Biochemist: The target is a carboxymuconolactone decarboxylase family protein from Georgenia.

Target sequence: MAAERQGVSRRLMELVNVRASQLNGCARCLDEHIPRALEAGETIQRIGVLPAWRETRLFDEVERAALEITESVTQDSGHLADDDRRRLREVLGDERFSLVAWIAITINSYNRVSILSGHQPRHRD

Starting binder, an 85-residue minibinder: DNDEKIKELIKQIVEVAKKMMEMMASGDFDLNDSSFRESEKKFDELLEELFRYVEDDELYNRVIEELDERFDEAFERFMRRLRRR

Computed backbone of the complex, before any changes:
């Protein structure tokens, strides 16, 4: 996958997808992306504590940078202070920064459309 | 011909995504830019229309996977162009 060649693994992509979906409250998107995250190597522990990622050491520097971008795109219209933008670009490099931003923009669109459309988690039991 | 409608909607969604990627490349990109918001609204409208044709779980998964691959391809080509500037 092109994202994996640019240093953004499927696991990191799904972390962004899950976090945005938590923030937006998209139940259908969580039902879709949490299983994909687990298949890509995430754990129940990391998913469960993800809303409190700032309080834990379970997420490395790259993951934390992606989560900052995700929260900015989702809750602050992509606004980042100049110092924060420079720091995050230094951590990720320009290509990964842009790709993470695109992933966040895309999942936010899916979240909005899914919620607006009344999509529900599929019954599994 | 839901298959042909789905294929056409996917093509339109990818074209809007390419426009959004072009705007993201500007040095002063702002998510609140009115042109970007207009494209984002179109992107959402096309996604909503697409999902009205995709009620089967298996088809839904295939469509999402195709969109992700097409976005990935578009983004890779886009990044290649930026490196040459």
């Amino acid at each position: 996958m092109a994202a994996e060649r640019q240093g953004v693994s499927r696991r990191l992509m799904e972390l962004v997808n899950v976090r945005a979906s938590q923030l937006n409250g998209c139940a259908r998107c969580l039902d879709e992306h949490i299983p994909r995250a687990l298949e890509a190597g995430e754990t129940i522990q990391r998913i469960g504590v993800l809303p409190a990622w700032r309080e834990t050491r379970l997420f490395d520097e790259v993951e934390r940078a992606a989560l900052e971008i995700t929260e900015s795109v989702t809750q602050d219209s992509g606004h980042l202070a100049d110092d924060d933008r420079r720091r995050l670009r230094e951590v990720l490099g320009d290509e990964r920064f842009s790709l993470v931003a695109w992933i966040a923009i895309t999942i936010n669109s899916y979240n909005r459309v899914s919620i607006l459309s009344g999509h529900q988690p599929r019954h599994r039991d | 011909d839901n298959d042909e409608k789905i294929k056409e909607l996917i093509k339109q969604i990818v074209e809007v995504a390419k426009k959004m990627m072009e705007m993201m490349a500007s040095g002063d990109f702002d998510l609140n830019d009115s042109s970007f918001r207009e494209s984002e609204k179109k992107f959402d409208e096309l996604l909503e229309e697409l999902f009205r044709y995709v009620e089967d779980d298996e088809l839904y998964n295939r469509v999402i996977e195709e969109l992700d691959e097409r976005f990935d391809e578009a983004f890779e080509r886009f990044m290649r162009r930026l490196r040459r500037r």

What is the site like?

Structural biologist: It is mostly helical, centred on the target's Trp102, Ile105 and Tyr110, with charged edges and a loop around Ser77. All structures and outcomes here are computed predictions, untested by experiment.

Biochemist: Each trial alters the best binder so far, the template. What does A17S do?

Structural biologist: Ala17, in the binder's first helix, rests against target Trp102. The substitution is predicted to weaken binding greatly. Serine keeps the contact, but its hydroxyl probably suits this nonpolar spot poorly.

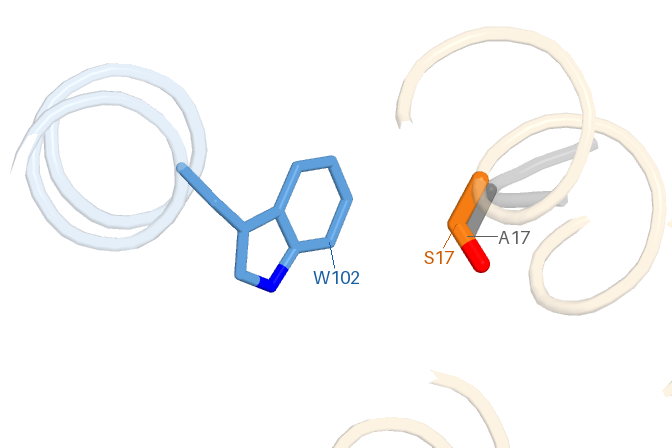
A17S beside target Trp102, with the old side chain gray, the new one orange and target residues blue. Throughout, dashed lines are the polar contacts of just the one model drawn; the text counts only contacts that most of the models share.

Biochemist: And I64K, in the third helix?

Structural biologist: Ile64 touches target Tyr110. Lysine is predicted to strengthen binding and enters the template. It retains Tyr110 and adds a salt bridge to target Glu32, apparently outweighing repulsion from nearby Arg36.

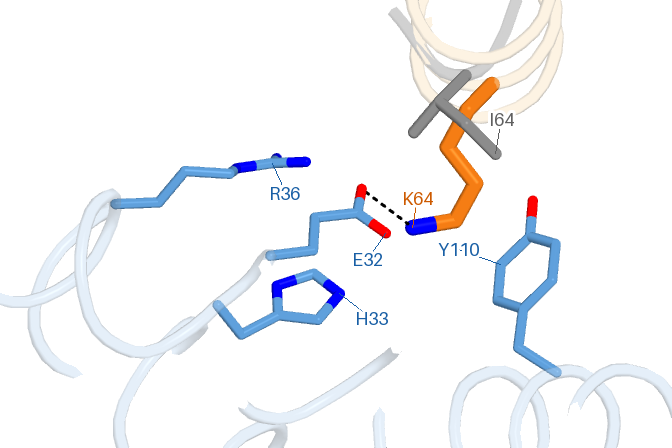
I64K with target Glu32, His33, Arg36 and Tyr110.

Biochemist: What about M24L?

Structural biologist: Met24 meets the target's Ala101, Trp102 and Ile105. Leucine is predicted to be tolerated, without gain, so methionine stays. Ala101 slips away, but the remaining hydrophobic contacts seem sufficient.

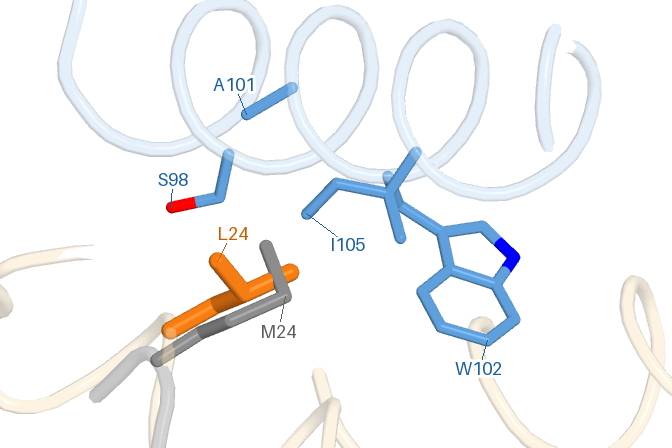
M24L with target Ser98, Ala101, Trp102 and Ile105.

Biochemist: How does L31F fare?

Structural biologist: Leu31, in a binder loop, nestles against target Val73, Ser77, Gly78 and Ile105. The change is predicted to be damaging. The ring trades Ser77 for Ala101, and the binder's Glu40 loses its salt bridge to target Arg112, suggesting that bulk displaces the second helix.

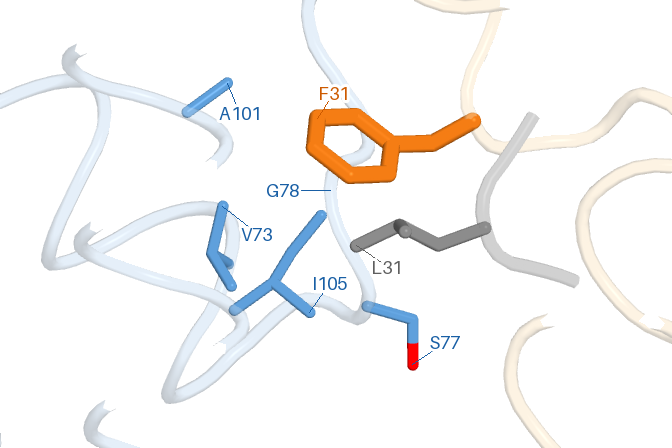
L31F with target Val73, Ser77, Gly78, Ala101 and Ile105.

Biochemist: And F51M, in that second helix?

Structural biologist: Phe51 lies against target Tyr110 and His119. Predicted binding hardly changes, and the template stands. Methionine contacts target Val113 instead, perhaps a comparable hydrophobic patch.

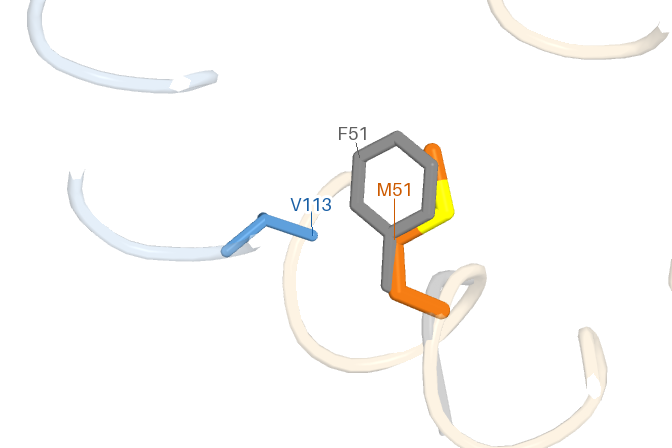
F51M near target Val113, with the old binder laid onto the new pose.

Biochemist: What happens with K64A and R83M together?

Structural biologist: Lys64 pairs with target Glu32, and Arg83 with target Glu95. This combination is predicted to weaken binding sharply. Both salt bridges vanish, a likely cause, and the new residues only graze the target.

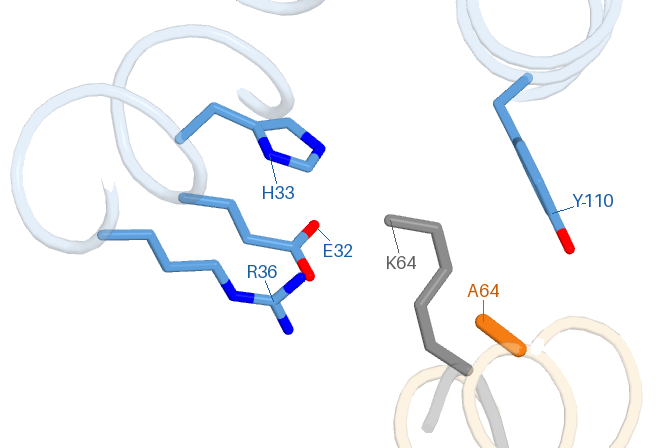
K64A with target Glu32, His33, Arg36 and Tyr110.

Biochemist: Suppose L31F comes with R37Q?

Structural biologist: Leu31 sits against the target's Ser77 loop, which Arg37 only brushes. The pair is predicted to be very damaging, more so than L31F alone. Gln37 finds no lasting partner. With L31F alone, Arg37 hydrogen-bonds to Ser77's backbone, so it may have cushioned that change.

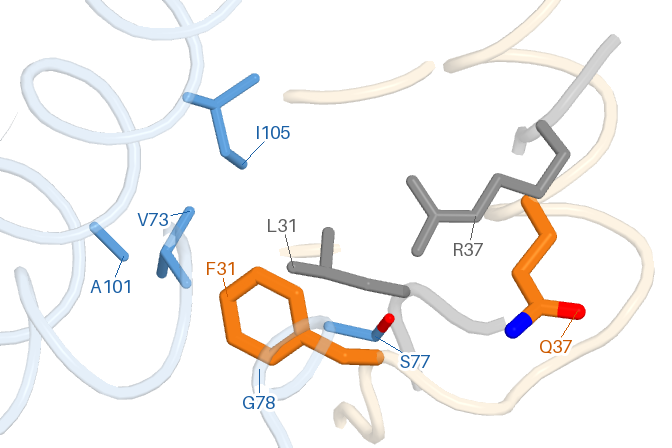
L31F and R37Q with target Val73, Ser77, Gly78, Ala101 and Ile105.

Biochemist: And K64R with R83M?

Structural biologist: Again the old residues bridge to target Glu32 and Glu95. The pair is predicted to weaken binding, though less than the alanine version. Arg64 keeps Glu32 and hydrogen-bonds to target His33, while Met83 forfeits its bridge. Since both trials share R83M, positive charge at 64 looks valuable.

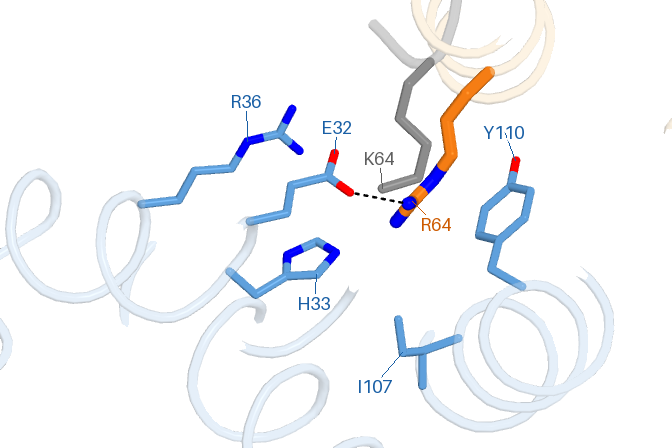
K64R with target Glu32, His33, Arg36, Ile107 and Tyr110.

Biochemist: What does L67E do?

Structural biologist: Leu67 makes only glancing contact with target Tyr110. Glutamate is predicted to be severely damaging, and no reliable binding arrangement emerges. Possibly the leucine supports the binder's own core, where charge would be costly.

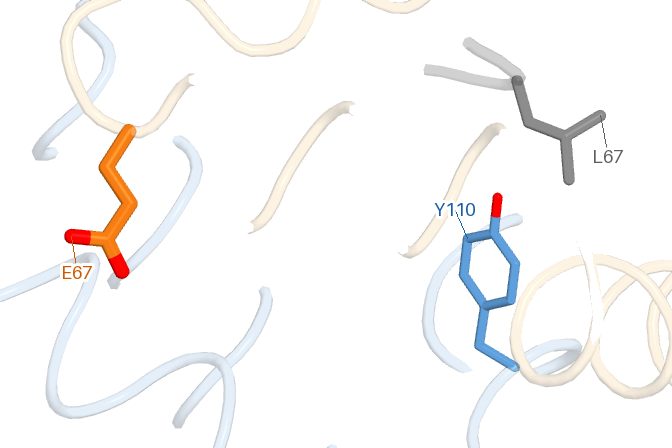
L67E near target Tyr110, with the variant laid onto the earlier design's pose.

Biochemist: How about F43V with E48Y?

Structural biologist: Phe43 touches target Ser109, and Glu48 target Val113. Together the substitutions are predicted to be tolerated, but aren't kept. Valine scarcely reaches Ser109 while tyrosine settles on target Leu116, so a loss and a gain may cancel.

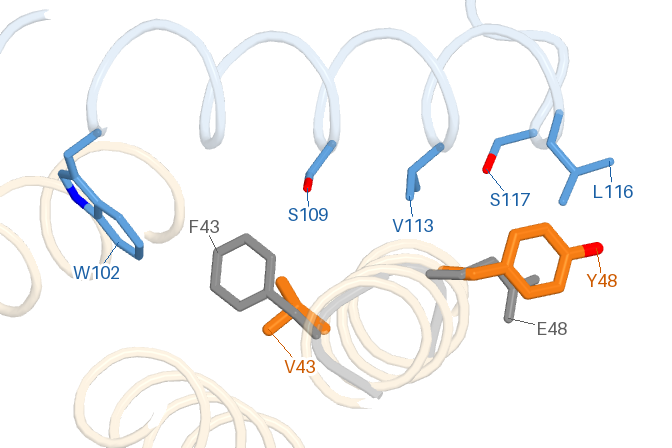
E48Y and F43V with target Trp102, Ser109, Val113, Leu116 and Ser117.

Biochemist: And M21F with L50A?

Structural biologist: Met21 leans on target Trp102, while Leu50 has no stable target contact. The pair is predicted to be advantageous and joins the template. Phe21 meets Trp102, Ala50 stays off the interface, and the binder's Met24 gains a backbone hydrogen bond to target Ser98. Aromatic packing may help, but neither substitution is tested alone.

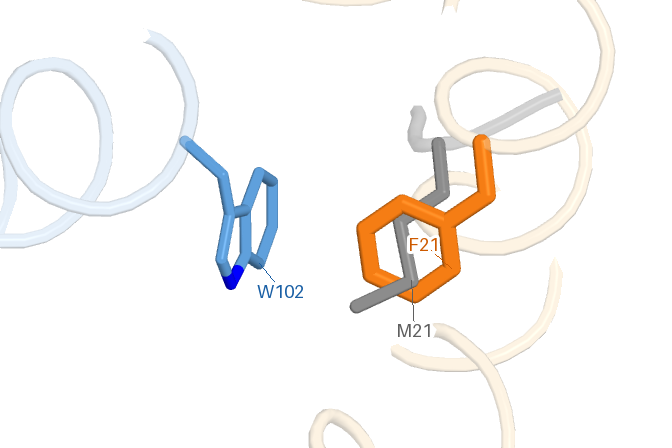
M21F beside target Trp102.

Biochemist: What comes of L47M with M79A?

Structural biologist: Leu47 contacts target Ser109, Tyr110 and Val113, and Met79 target Glu95. These changes are predicted to strengthen binding, and both carry forward. Met47 keeps Ser109 and Tyr110, while Ala79 merely skims the target. The binder's Leu31 gains target Phe97, and its Asn32 hydrogen-bonds to Ser77's backbone. The binder may seat better, though credit can't be divided.

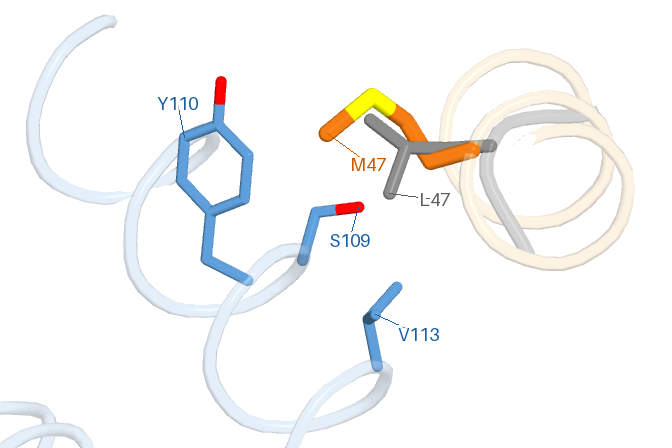
L47M with target Ser109, Tyr110 and Val113.

Biochemist: What about L31W?

Structural biologist: Leu31 now touches target Gly78, Phe97 and Ala101. Tryptophan is predicted to weaken binding substantially. It reaches target Val73, Leu80 and Ile105, but the binder loop loses hydrogen bonds to target Arg89 and Ser77. As with phenylalanine, the ring seems too bulky.

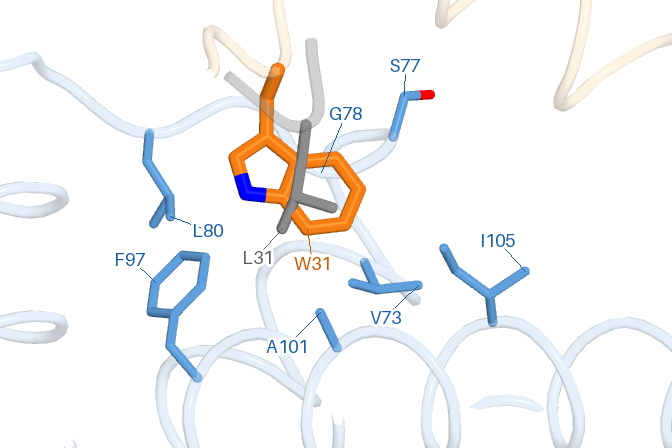
L31W with target Val73, Ser77, Gly78, Leu80, Phe97, Ala101 and Ile105.

Biochemist: And L31D with F71Y?

Structural biologist: Leu31 fills that same niche, and Phe71 lies on target Trp102 and Thr106. The combination is predicted to be highly damaging, leaving the complex's geometry uncertain. Both add polarity to largely nonpolar surroundings, so either could be responsible.

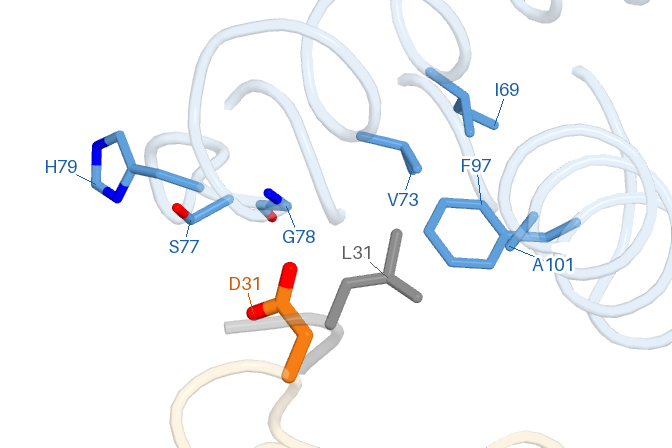
L31D with target Ile69, Val73, Ser77, Gly78, His79, Phe97 and Ala101, the variant laid onto the earlier design's pose.

Biochemist: How does R37L fare?

Structural biologist: Arg37 hardly reaches target Ser77. Predicted binding stays about level, so the template is unchanged. Leucine packs against Ser77, suggesting arginine is dispensable with Leu31 in place.

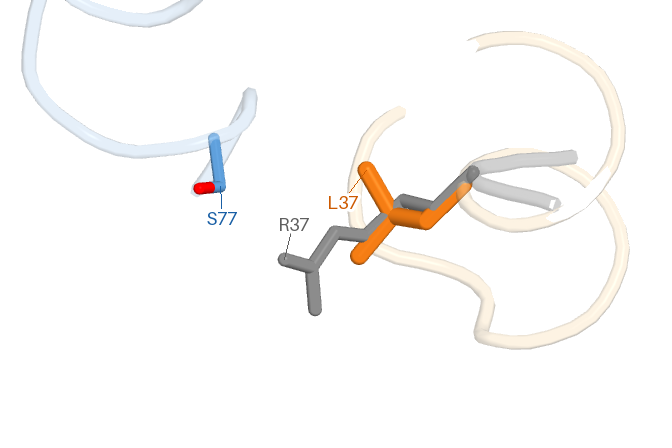
R37L beside target Ser77.

Biochemist: And D28F with E48Q?

Structural biologist: Asp28 has no consistent target partner, while Glu48 bridges to target Arg112 and touches Leu116. The pair is predicted to be neutral and isn't adopted. Phe28 finds no partner either, and Gln48 keeps only Leu116, so that salt bridge seems to matter little.

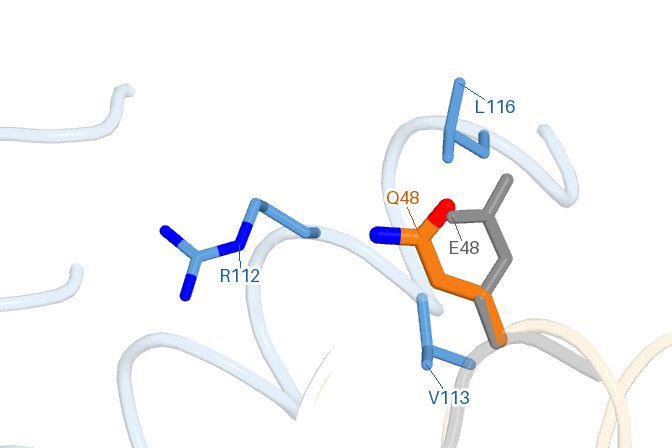
E48Q with target Arg112, Val113 and Leu116.

Biochemist: What about E40N with D57Q?

Structural biologist: Glu40 rests on target Ile105, and Asp57 forms a salt bridge with target Arg28. A large weakening of binding is predicted. Asn40 nearly loses Ile105, while Gln57 hydrogen-bonds to Arg28 and touches target His119. Lost packing or lost charge could explain it.

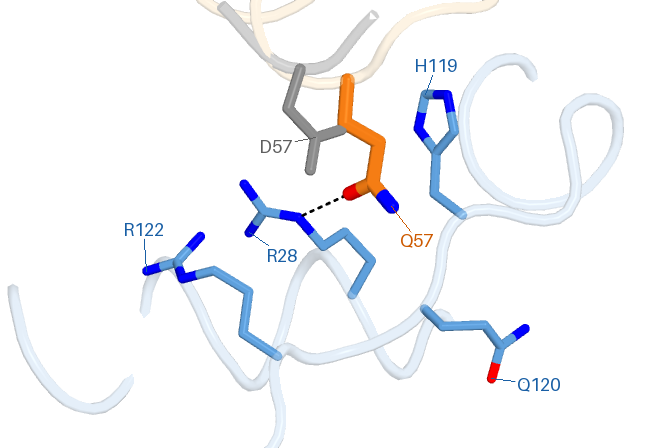
D57Q with target Arg28, His119, Gln120 and Arg122.

Biochemist: Which design is best overall?

Structural biologist: The one carrying M21F, L47M, L50A, I64K and M79A. It is predicted to bind far better than the start, with a confidently modelled interface.

Final sequence: DNDEKIKELIKQIVEVAKKMFEMMASGDFDLNDSSFRESEKKFDELMEEAFRYVEDDELYNRVKEELDERFDEAFERFARRLRRR

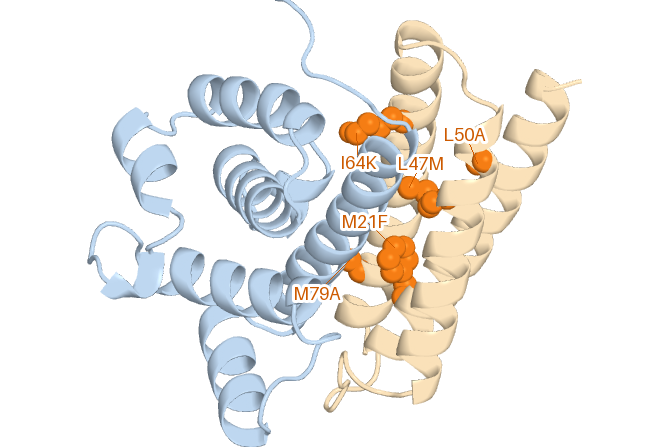
The whole final complex, with the target pale blue, the binder pale orange and side chains differing from the start as orange spheres.

Biochemist: So what does this target want?

Structural biologist: The predictions favor a nonpolar cover for target Trp102, supplied by the binder's Ala17, Met20, Phe21, Met24, Phe43 and Phe71, with Met47 and Phe51 against target Tyr110. They favor leucine at binder position 31 and a positive side chain at 64 that reaches target Glu32. Binder Arg83 and Asp57, facing target Glu95 and Arg28, look worth keeping, as does Glu40, though each changes only alongside another substitution.

Binder positions 24 and 51 accept another hydrophobic residue, and 48 seems permissive. The predictions disfavor aromatic rings at 31, serine at 17, glutamate at 67, and aspartate at 31 combined with tyrosine at 71.